Client: This site on a HAD family hydrolase from Chloroflexota mixes a hydrophobic patch with glutamines, glutamates and lysines. How does a nanobody cover the greasy part while satisfying the polar groups around it?

The target is: MNSEHLKELKGILFDMDGVLLDSFFAWLGLVNQTASNFGYNPIPESVFRQAYGQSTQEDVQVFFPGQKVETIDAFYENHFFDHKEGIEIFKDTKEVFTKLESLNYQIAVVTNTANNLAKGILSYAELYPKILIGGDDVVNGKPEPDMLFLACERLSLTPSEVLMIGDSKFDKKAAEKAGIYFIGINGINSEKTINSLNELMALI

The starting nanobody is: QVQLQESGGGLVQPGGSLRLSCAASGTEDISDYMGWYRQAPGKERELVASIIGDDYPSYAESVEGRFTISRDNVKNTLYLQMNSLKPEDTAMYYCRDRLDGSWGQGTQVTVSS

Backbone model:
């Protein structure tokens, strides 16, 4: 991370799934419940690991061909919390959000998950970001930069004034296309990585 | 950075076959999550086939049973075998790495008598 970028940093963009909380097994359970309900083949864990973090539109294209996106979004919203035992809320997330706000950093959450469901998941984790961009708020979700640009607009910040924290190639590529510096978490290969959100405080 | 290059397009008669290739170069291999898209004149680009790993293909309804997506990880190449081609399959075909969003430049497929 270049020290010139640190001097201008005013905002942090966070992905939700895999960054603020671990929802992998909750989503794996939900997509398989969806597959069963609508008559599709089971989705293996190894397969879903490649798709984890994609939009509902992409889930439909790959896992539920022939379904309407709005039908699948409705099913997800109605049934996500049937799988709440598969959610792990990271212990440091709330403290890091509070600390960042106390230092006058602006925070946005940018997720390929549909906005209304994302709001519910964040509320379950006791997180209430002022800016939330969901997959249905933009034409193109990550890895396209659309939602990162929208987040910058709503924060009234330029790409050079924000930092993106993500755990996936979707996040990394979206940040690259947006000209936003990226920090990877939980094993994503990137120029700079952290193993927990607490480590972010040491870098900024 | 993945750089993608398609080949194998061309002019073919209805009922014919073509095999498209998408070779990756640069500093990274193609990802486990790849797709073929097409764009006919005046239409939006649409997903035709995708593959996760070696064993999880998915197809648009319009091509199911006629097209087969596959990959060769040794050659770092994605394939689309297109059989029983119809005039409505005429389009520019694009390879995409769905994890990083990279696109190839496209290869033209034209199905006409």
């Amino acid at each position: 991370m270049n020290s010139e970028h640190l001097k201008e940093l005013k905002g942090i963009l966070f992905d939700m799934d895999g960054v603020l909380l671990d929802s992998f097994f909750a989503w794996l359970g939900l997509v398989n419940q969806t597959a069963s309900n609508f008559g599709y083949n089971p989705i293996p864990e190894s397969v879903f690991r490649q798709a984890y973090g994609q939009s509902t539109q992409e889930d439909v294209q790959v896992f539920f061909p022939g379904q309407k996106v709005e039908t699948i979004d409705a099913f997800y919203e109605n049934h996500f919390f049937d799988h709440k035992e598969g959610i792990e809320i990271f212990k440091d997330t709330k403290e890091v959000f509070t600390k960042l706000e106390s230092l006058n950093y602006q925070i946005a959450v940018v997720t390929n998950t549909a906005n209304n469901l994302a709001k519910g998941i964040l509320s379950y984790a006791e997180l209430y970001p002022k800016i939330l961009i969901g997959g249905d708020d933009v034409v193109n979700g990550k890895p396209e930069p659309d939602m990162l640009f929208l987040a910058c607009e709503r924060l009234s910040l330029t790409p050079s004034e924000v930092l993106m924290i993500g755990d996936s190639k979707f996040d990394k590529k979206a940040a690259e296309k947006a000209g936003i510096y990226f920090i990877g978490i939980n094993g994503i290969n990137s120029e700079k990585t952290i193993n927990s959100l607490n480590e972010l405080m040491a870098l900024i | 950075q993945v750089q993608l290059q398609e080949s194998g397009g061309g002019l073919v008669q209805p009922g014919g076959s073509l095999r498209l290739s998408c070779a990756a170069s640069g500093t990274e291999d193609i990802s486990d999550y790849m797709g073929w898209y097409r764009q006919a004149p005046g239409k939006e680009r649409e997903l035709v086939a995708s593959i996760i790993g070696d064993d999880y293909p998915s197809y648009a309804e319009s091509v199911e049973g006629r097209f087969t997506i596959s990959r060769d990880n040794v050659k770092n190449t994605l394939y689309l075998q297109m059989n029983s081609l119809k005039p409505e399959d005429t389009a520019m075909y694009y390879c995409r790495d769905r994890l990083d969003g990279s696109w190839g430049q496209g290869t033209q497929v034209t199905v006409s008598s």

Consultant: Every structure and outcome here is computed, with no experimental confirmation. Numbering is sequential along each chain, not an antibody scheme.

Client: The nanobody's Ile30, in CDR1, has no regular partner, while Tyr56, in CDR2, rests on target Pro44, Val47 and Phe63. Do Ile30Met and Tyr56Phe leave affinity intact?

Consultant: No, predicted affinity drops, so the start remains our baseline. The mutant has no reliable pose. The tyrosine hydroxyl may matter, but neither substitution is isolated.

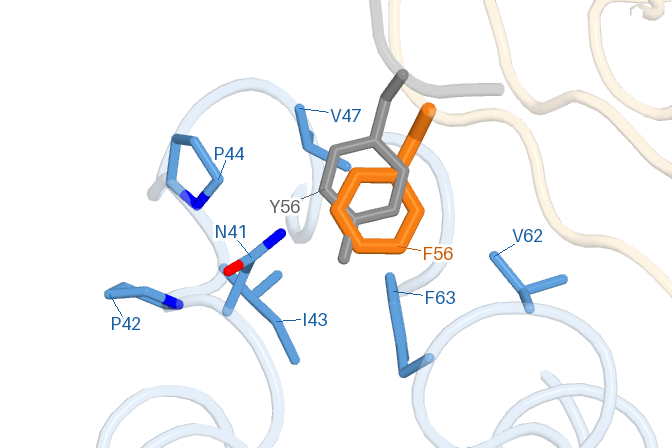
Tyr56Phe near target Pro44, Val47 and Phe63, with the old side chain gray, the new orange and target residues blue. Here and below, any dashes link polar atoms that lie close in one sampled model; the text follows the consensus of the predictions, so the two can differ.

Client: Tyr33, in CDR1, touches target Ala51 and Val62 and hydrogen-bonds to Gln54. True or false: Tyr33Leu would favor binding.

Consultant: True, by a large predicted margin, making this the baseline. Leu33 meets target Gln50, Ala51 and Phe170. The binder's Arg98 switches its hydrogen bond from target Gln61 to Gln54, and its Asp100 backbone bonds to target Lys177. The smaller leucine probably lets neighboring loops settle differently.

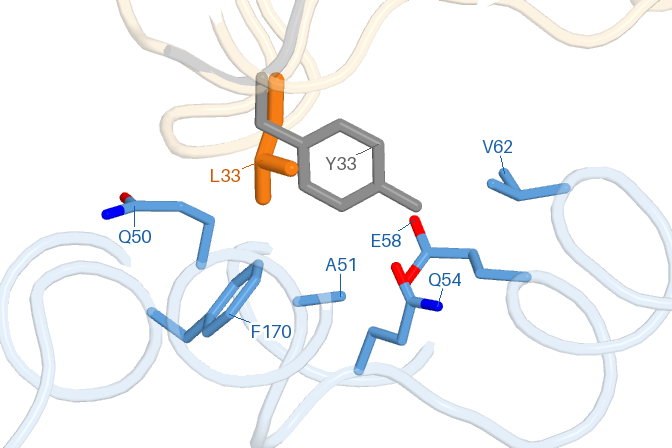
Tyr33Leu among target Gln50, Ala51, Gln54 and Phe170.

Client: Ser58, in CDR2, hydrogen-bonds to the backbone of target Val62, and Arg98, in CDR3, to Gln54. Would you expect Ser58Trp with Arg98Val to destabilise the complex?

Consultant: Yes, it is likely much destabilised, and no dependable pose emerges. Tryptophan may crowd the target backbone, and valine's side chain cannot hydrogen-bond.

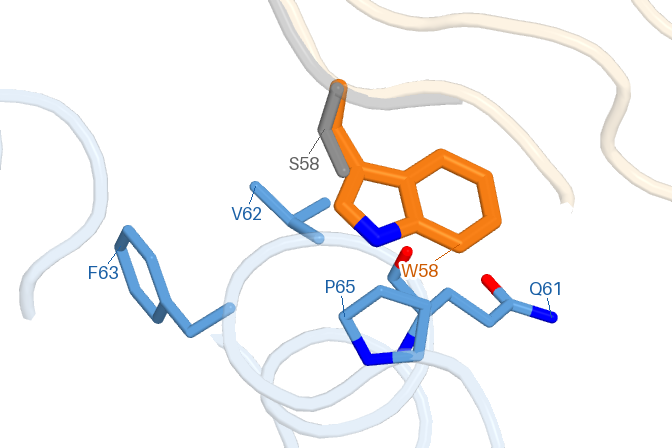
Ser58Trp, laid onto the baseline pose, beside target Gln61, Val62 and Pro65.

Client: In CDR3, Leu99 lies against target Lys169 and Phe170, while Gly101 grazes Pro143, Glu144 and Lys177. Do Leu99Val and Gly101Asn leave affinity intact?

Consultant: Predicted affinity actually increases, and both join the baseline. Val99 keeps the Lys169 contact, and Asn101 hydrogen-bonds to target Glu144, which loses its salt bridge to binder Arg96. Binder Tyr37 gains a hydrogen bond to target Gln61, and binder Asp100 a salt bridge to Lys173. The new amide plausibly helps, though the credit cannot be divided.

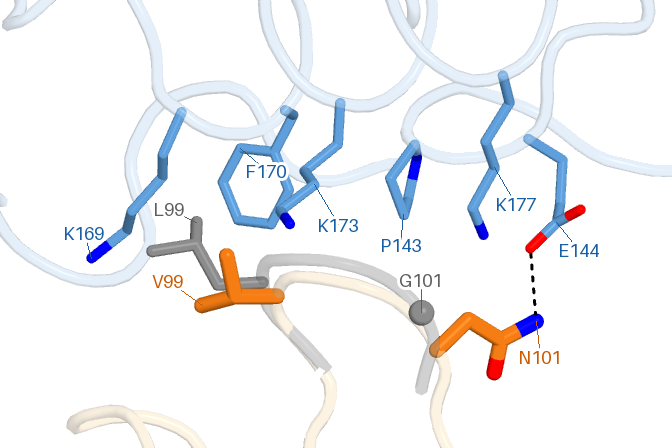
Leu99Val and Gly101Asn near target Glu144, Lys169 and Phe170.

Client: Asp32, in CDR1, touches target Gln50. True or false: Asp32Leu would favor binding.

Consultant: False; it is predicted to disfavor binding. Leucine touches the same glutamine, so the contacts offer no explanation.

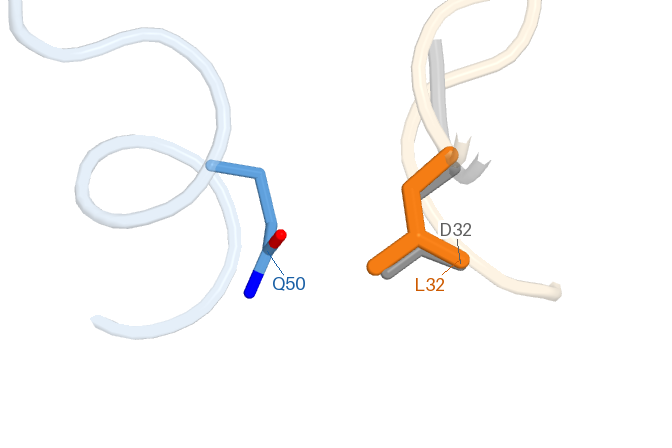
Asp32Leu beside target Gln50.

Client: Our Asp100 engages target Lys173 and Lys177, and our Asn101 bonds to Glu144. Would Asp100Tyr with Asn101Phe destabilise the complex?

Consultant: Yes, severely in the prediction, and the mutant cannot be placed with confidence. Aromatic rings are probably poor replacements for small polar groups among these charges.

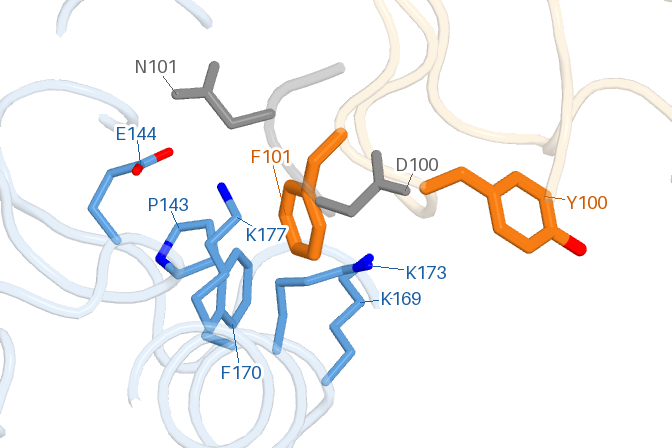
Asp100Tyr and Asn101Phe near target Glu144, Lys173 and Lys177.

Client: Our Leu33 contacts target Gln50 and Phe170, Tyr56 the Pro44 patch, and Val99 Lys169. Is affinity intact after Leu33Tyr, Tyr56Phe and Val99Leu?

Consultant: No, modelled affinity falls sharply, and the pose is uncertain. Undoing the helpful leucine at 33 is a reasonable suspect, but the other substitutions may contribute.

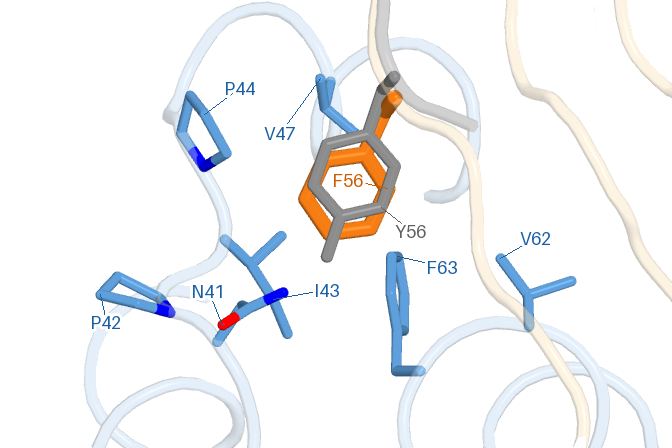
Tyr56Phe with target Pro44, Val47 and Phe63.

Client: Our Arg98 bonds to target Gln54 and pairs with Glu58, while our Asp100 pairs with Lys173. True or false: Arg98Lys with Asp100Ser would favor binding.

Consultant: False; computed binding is far weaker. Lysine keeps the Glu58 salt bridge but loses Gln54. Serine keeps the backbone bond to target Lys177 but cannot form a salt bridge. These losses apparently outweigh a new pairing of binder Glu28 with target Lys173.

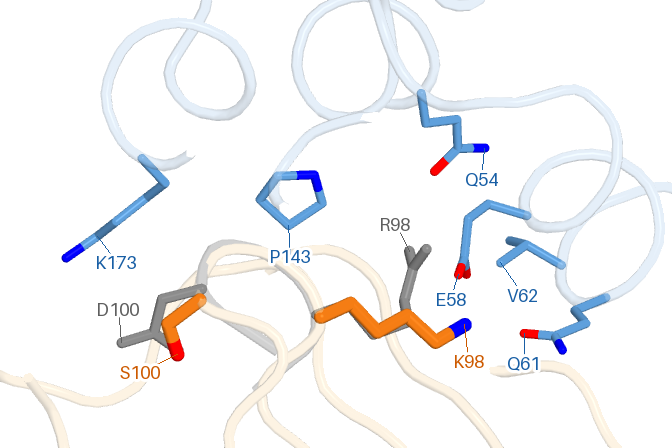
Arg98Lys and Asp100Ser near target Gln54, Glu58 and Lys173.

Client: Our Tyr56 covers the hydrophobic patch, and Val99 and Asp100 face the target's lysines. Would you expect Tyr56Gly, Val99Ile and Asp100Tyr to destabilise the complex?

Consultant: Yes, the expected loss is large, with no trustworthy pose. Removing both a packing ring and a complementary charge could account for it.

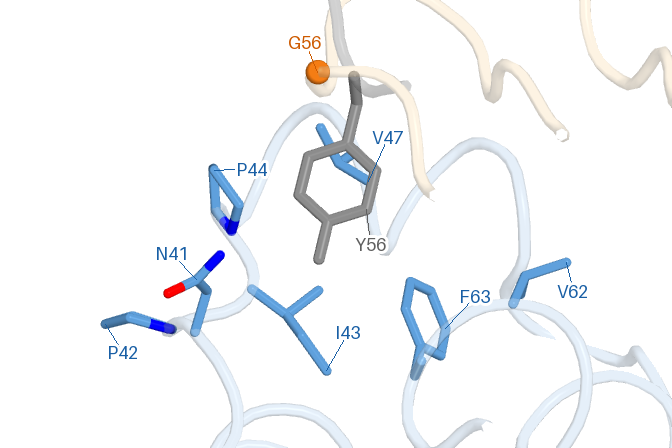
Tyr56Gly, superimposed on the baseline pose, near target Pro44, Val47 and Phe63.

Client: Our Ser58 still bonds to the backbone of target Val62. Does Ser58Thr leave affinity intact?

Consultant: Predicted affinity actually rises, and this mutant becomes the baseline. Threonine retains the hydrogen bond and also nestles against Val62, presumably thanks to its extra methyl group.

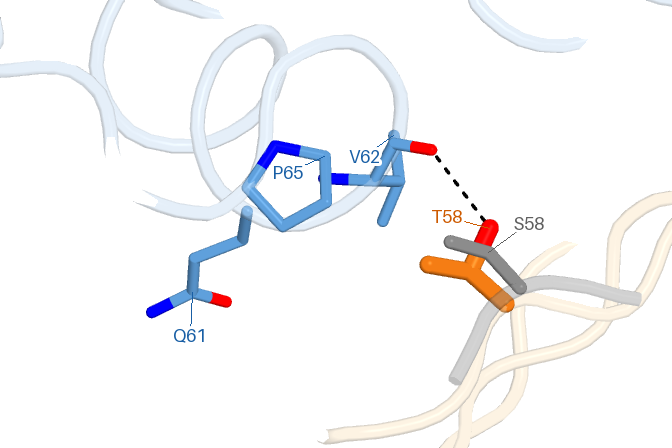
Ser58Thr beside target Gln61, Val62 and Pro65.

Client: True or false: Tyr56Arg, replacing our ring on target Pro44, Val47 and Phe63, would favor binding.

Consultant: False; it is predicted to disfavor binding strongly, leaving no convincing pose. A charged group is probably costly to bury against these nonpolar residues.

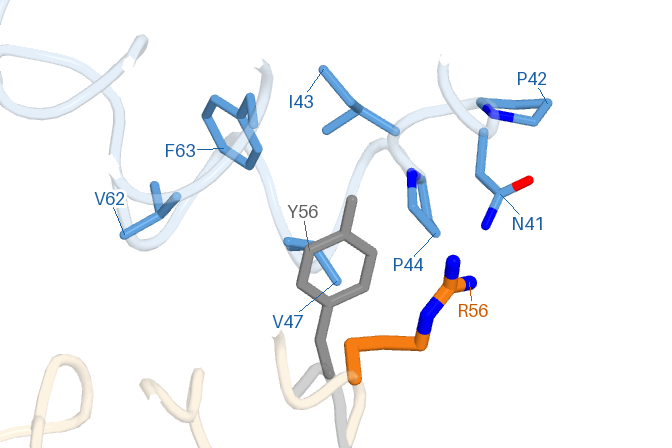
Tyr56Arg, overlaid on the baseline pose, near target Pro44, Val47 and Phe63.

Client: With Thr58 in place, our Asp32 still touches target Gln50. Would Asp32Leu destabilise this complex?

Consultant: Yes, it is likely destabilised. The Gln50 contact again persists, leaving the cause unclear.

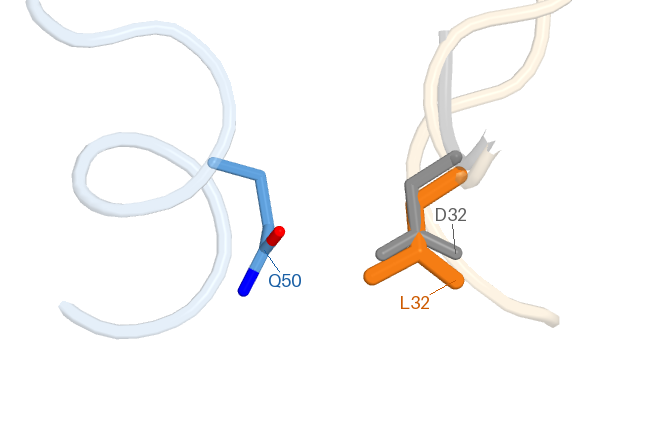
Asp32Leu next to target Gln50.

Client: Our Ile30 lacks a partner, Val99 touches target Lys169, and Asn101 bonds to Glu144. Do Ile30Met, Val99Asp and Asn101Gly leave affinity intact?

Consultant: No, predicted affinity drops. Met30 finds no lasting contact, Asp99 touches Lys169 without a salt bridge, and Gly101 only brushes the target. Binder Tyr37 also loses its bond to Gln61, and Arg98 its bridge to Glu58. Losing the amide may loosen a wider polar network.

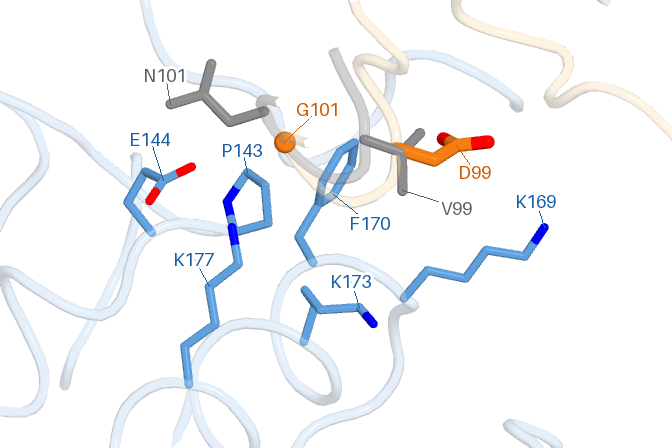
Val99Asp and Asn101Gly near target Glu144 and Lys169.

Client: Our Arg98 holds target Gln54 and Glu58. True or false: Arg98Lys alone would favor binding.

Consultant: False; modelled binding weakens. The Glu58 salt bridge survives, but the Gln54 hydrogen bond goes. Arginine's broad guanidinium group seems able to serve both partners where lysine's amine cannot.

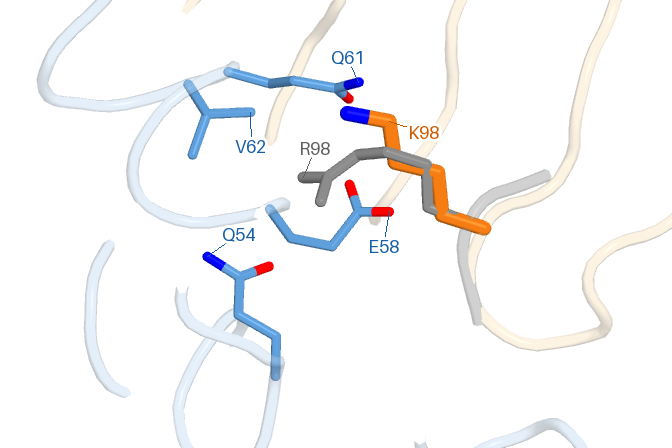
Arg98Lys beside target Gln54 and Glu58.

Client: Our Ile30 and CDR2's Pro57 make no consistent contact, and Asp32 touches target Gln50. Would you expect Ile30Met, Asp32Leu and Pro57Ile to destabilise the complex?

Consultant: No, it is likely stabilised, and all three enter the baseline. Leu32 touches Gln50 while the others still lack steady partners, so contacts do not explain the gain. Since Asp32Leu alone is unfavorable, context seems to matter. Replacing proline might relax CDR2, but no mutant isolates that.

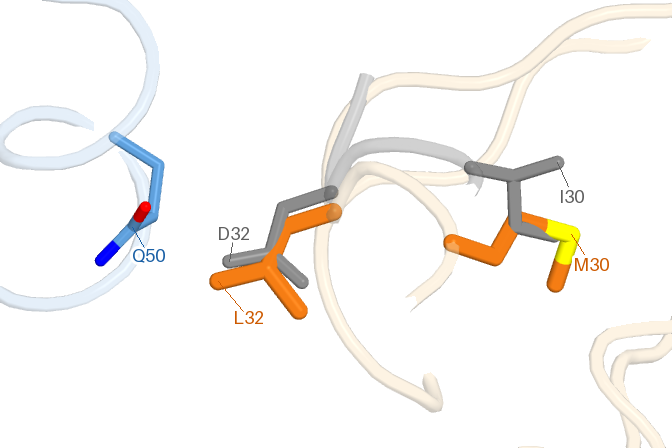
Asp32Leu and Ile30Met with target Gln50.

Client: Which design is best overall?

Consultant: That one, predicted to bind far better than the start. It carries Ile30Met, Asp32Leu, Tyr33Leu, Pro57Ile, Ser58Thr, Leu99Val and Gly101Asn.

Its sequence is: QVQLQESGGGLVQPGGSLRLSCAASGTEDMSLLMGWYRQAPGKERELVASIIGDDYITYAESVEGRFTISRDNVKNTLYLQMNSLKPEDTAMYYCRDRVDNSWGQGTQVTVSS

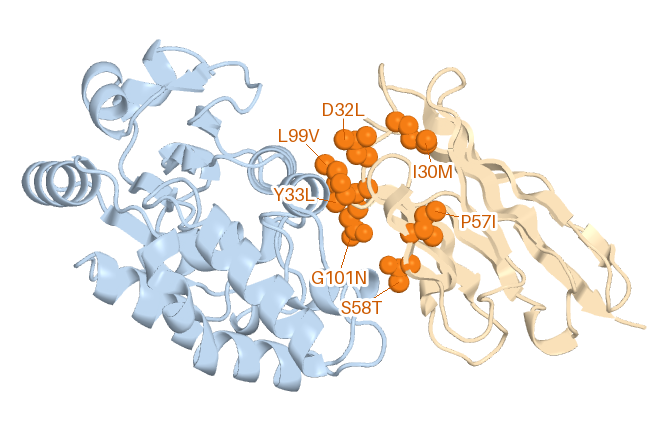
The final complex, with the target pale blue, the binder pale orange and side chains that differ from the start as orange spheres.

Client: What does this target want from a binder?

Consultant: The predictions favor nonpolar packing alongside well-matched polar partners. Binder Tyr56 and Ile52 cover the patch around target Val47 and Phe63. Leucine outperforms tyrosine at 33, against target Gln50 and Phe170, and threonine at 58 both bonds to and packs against target Val62.

On the polar side, they favor arginine at 98 for target Gln54 and Glu58. Evidence from combined substitutions also supports valine at 99 against target Lys169, aspartate at 100 near Lys173, and asparagine at 101 for Glu144.

They argue against arginine at 56, lysine at 98 and Asp32Leu on its own. Less certainly, because other substitutions accompany them, they discourage phenylalanine or glycine at 56 and bulky aromatics at 58, 100 and 101.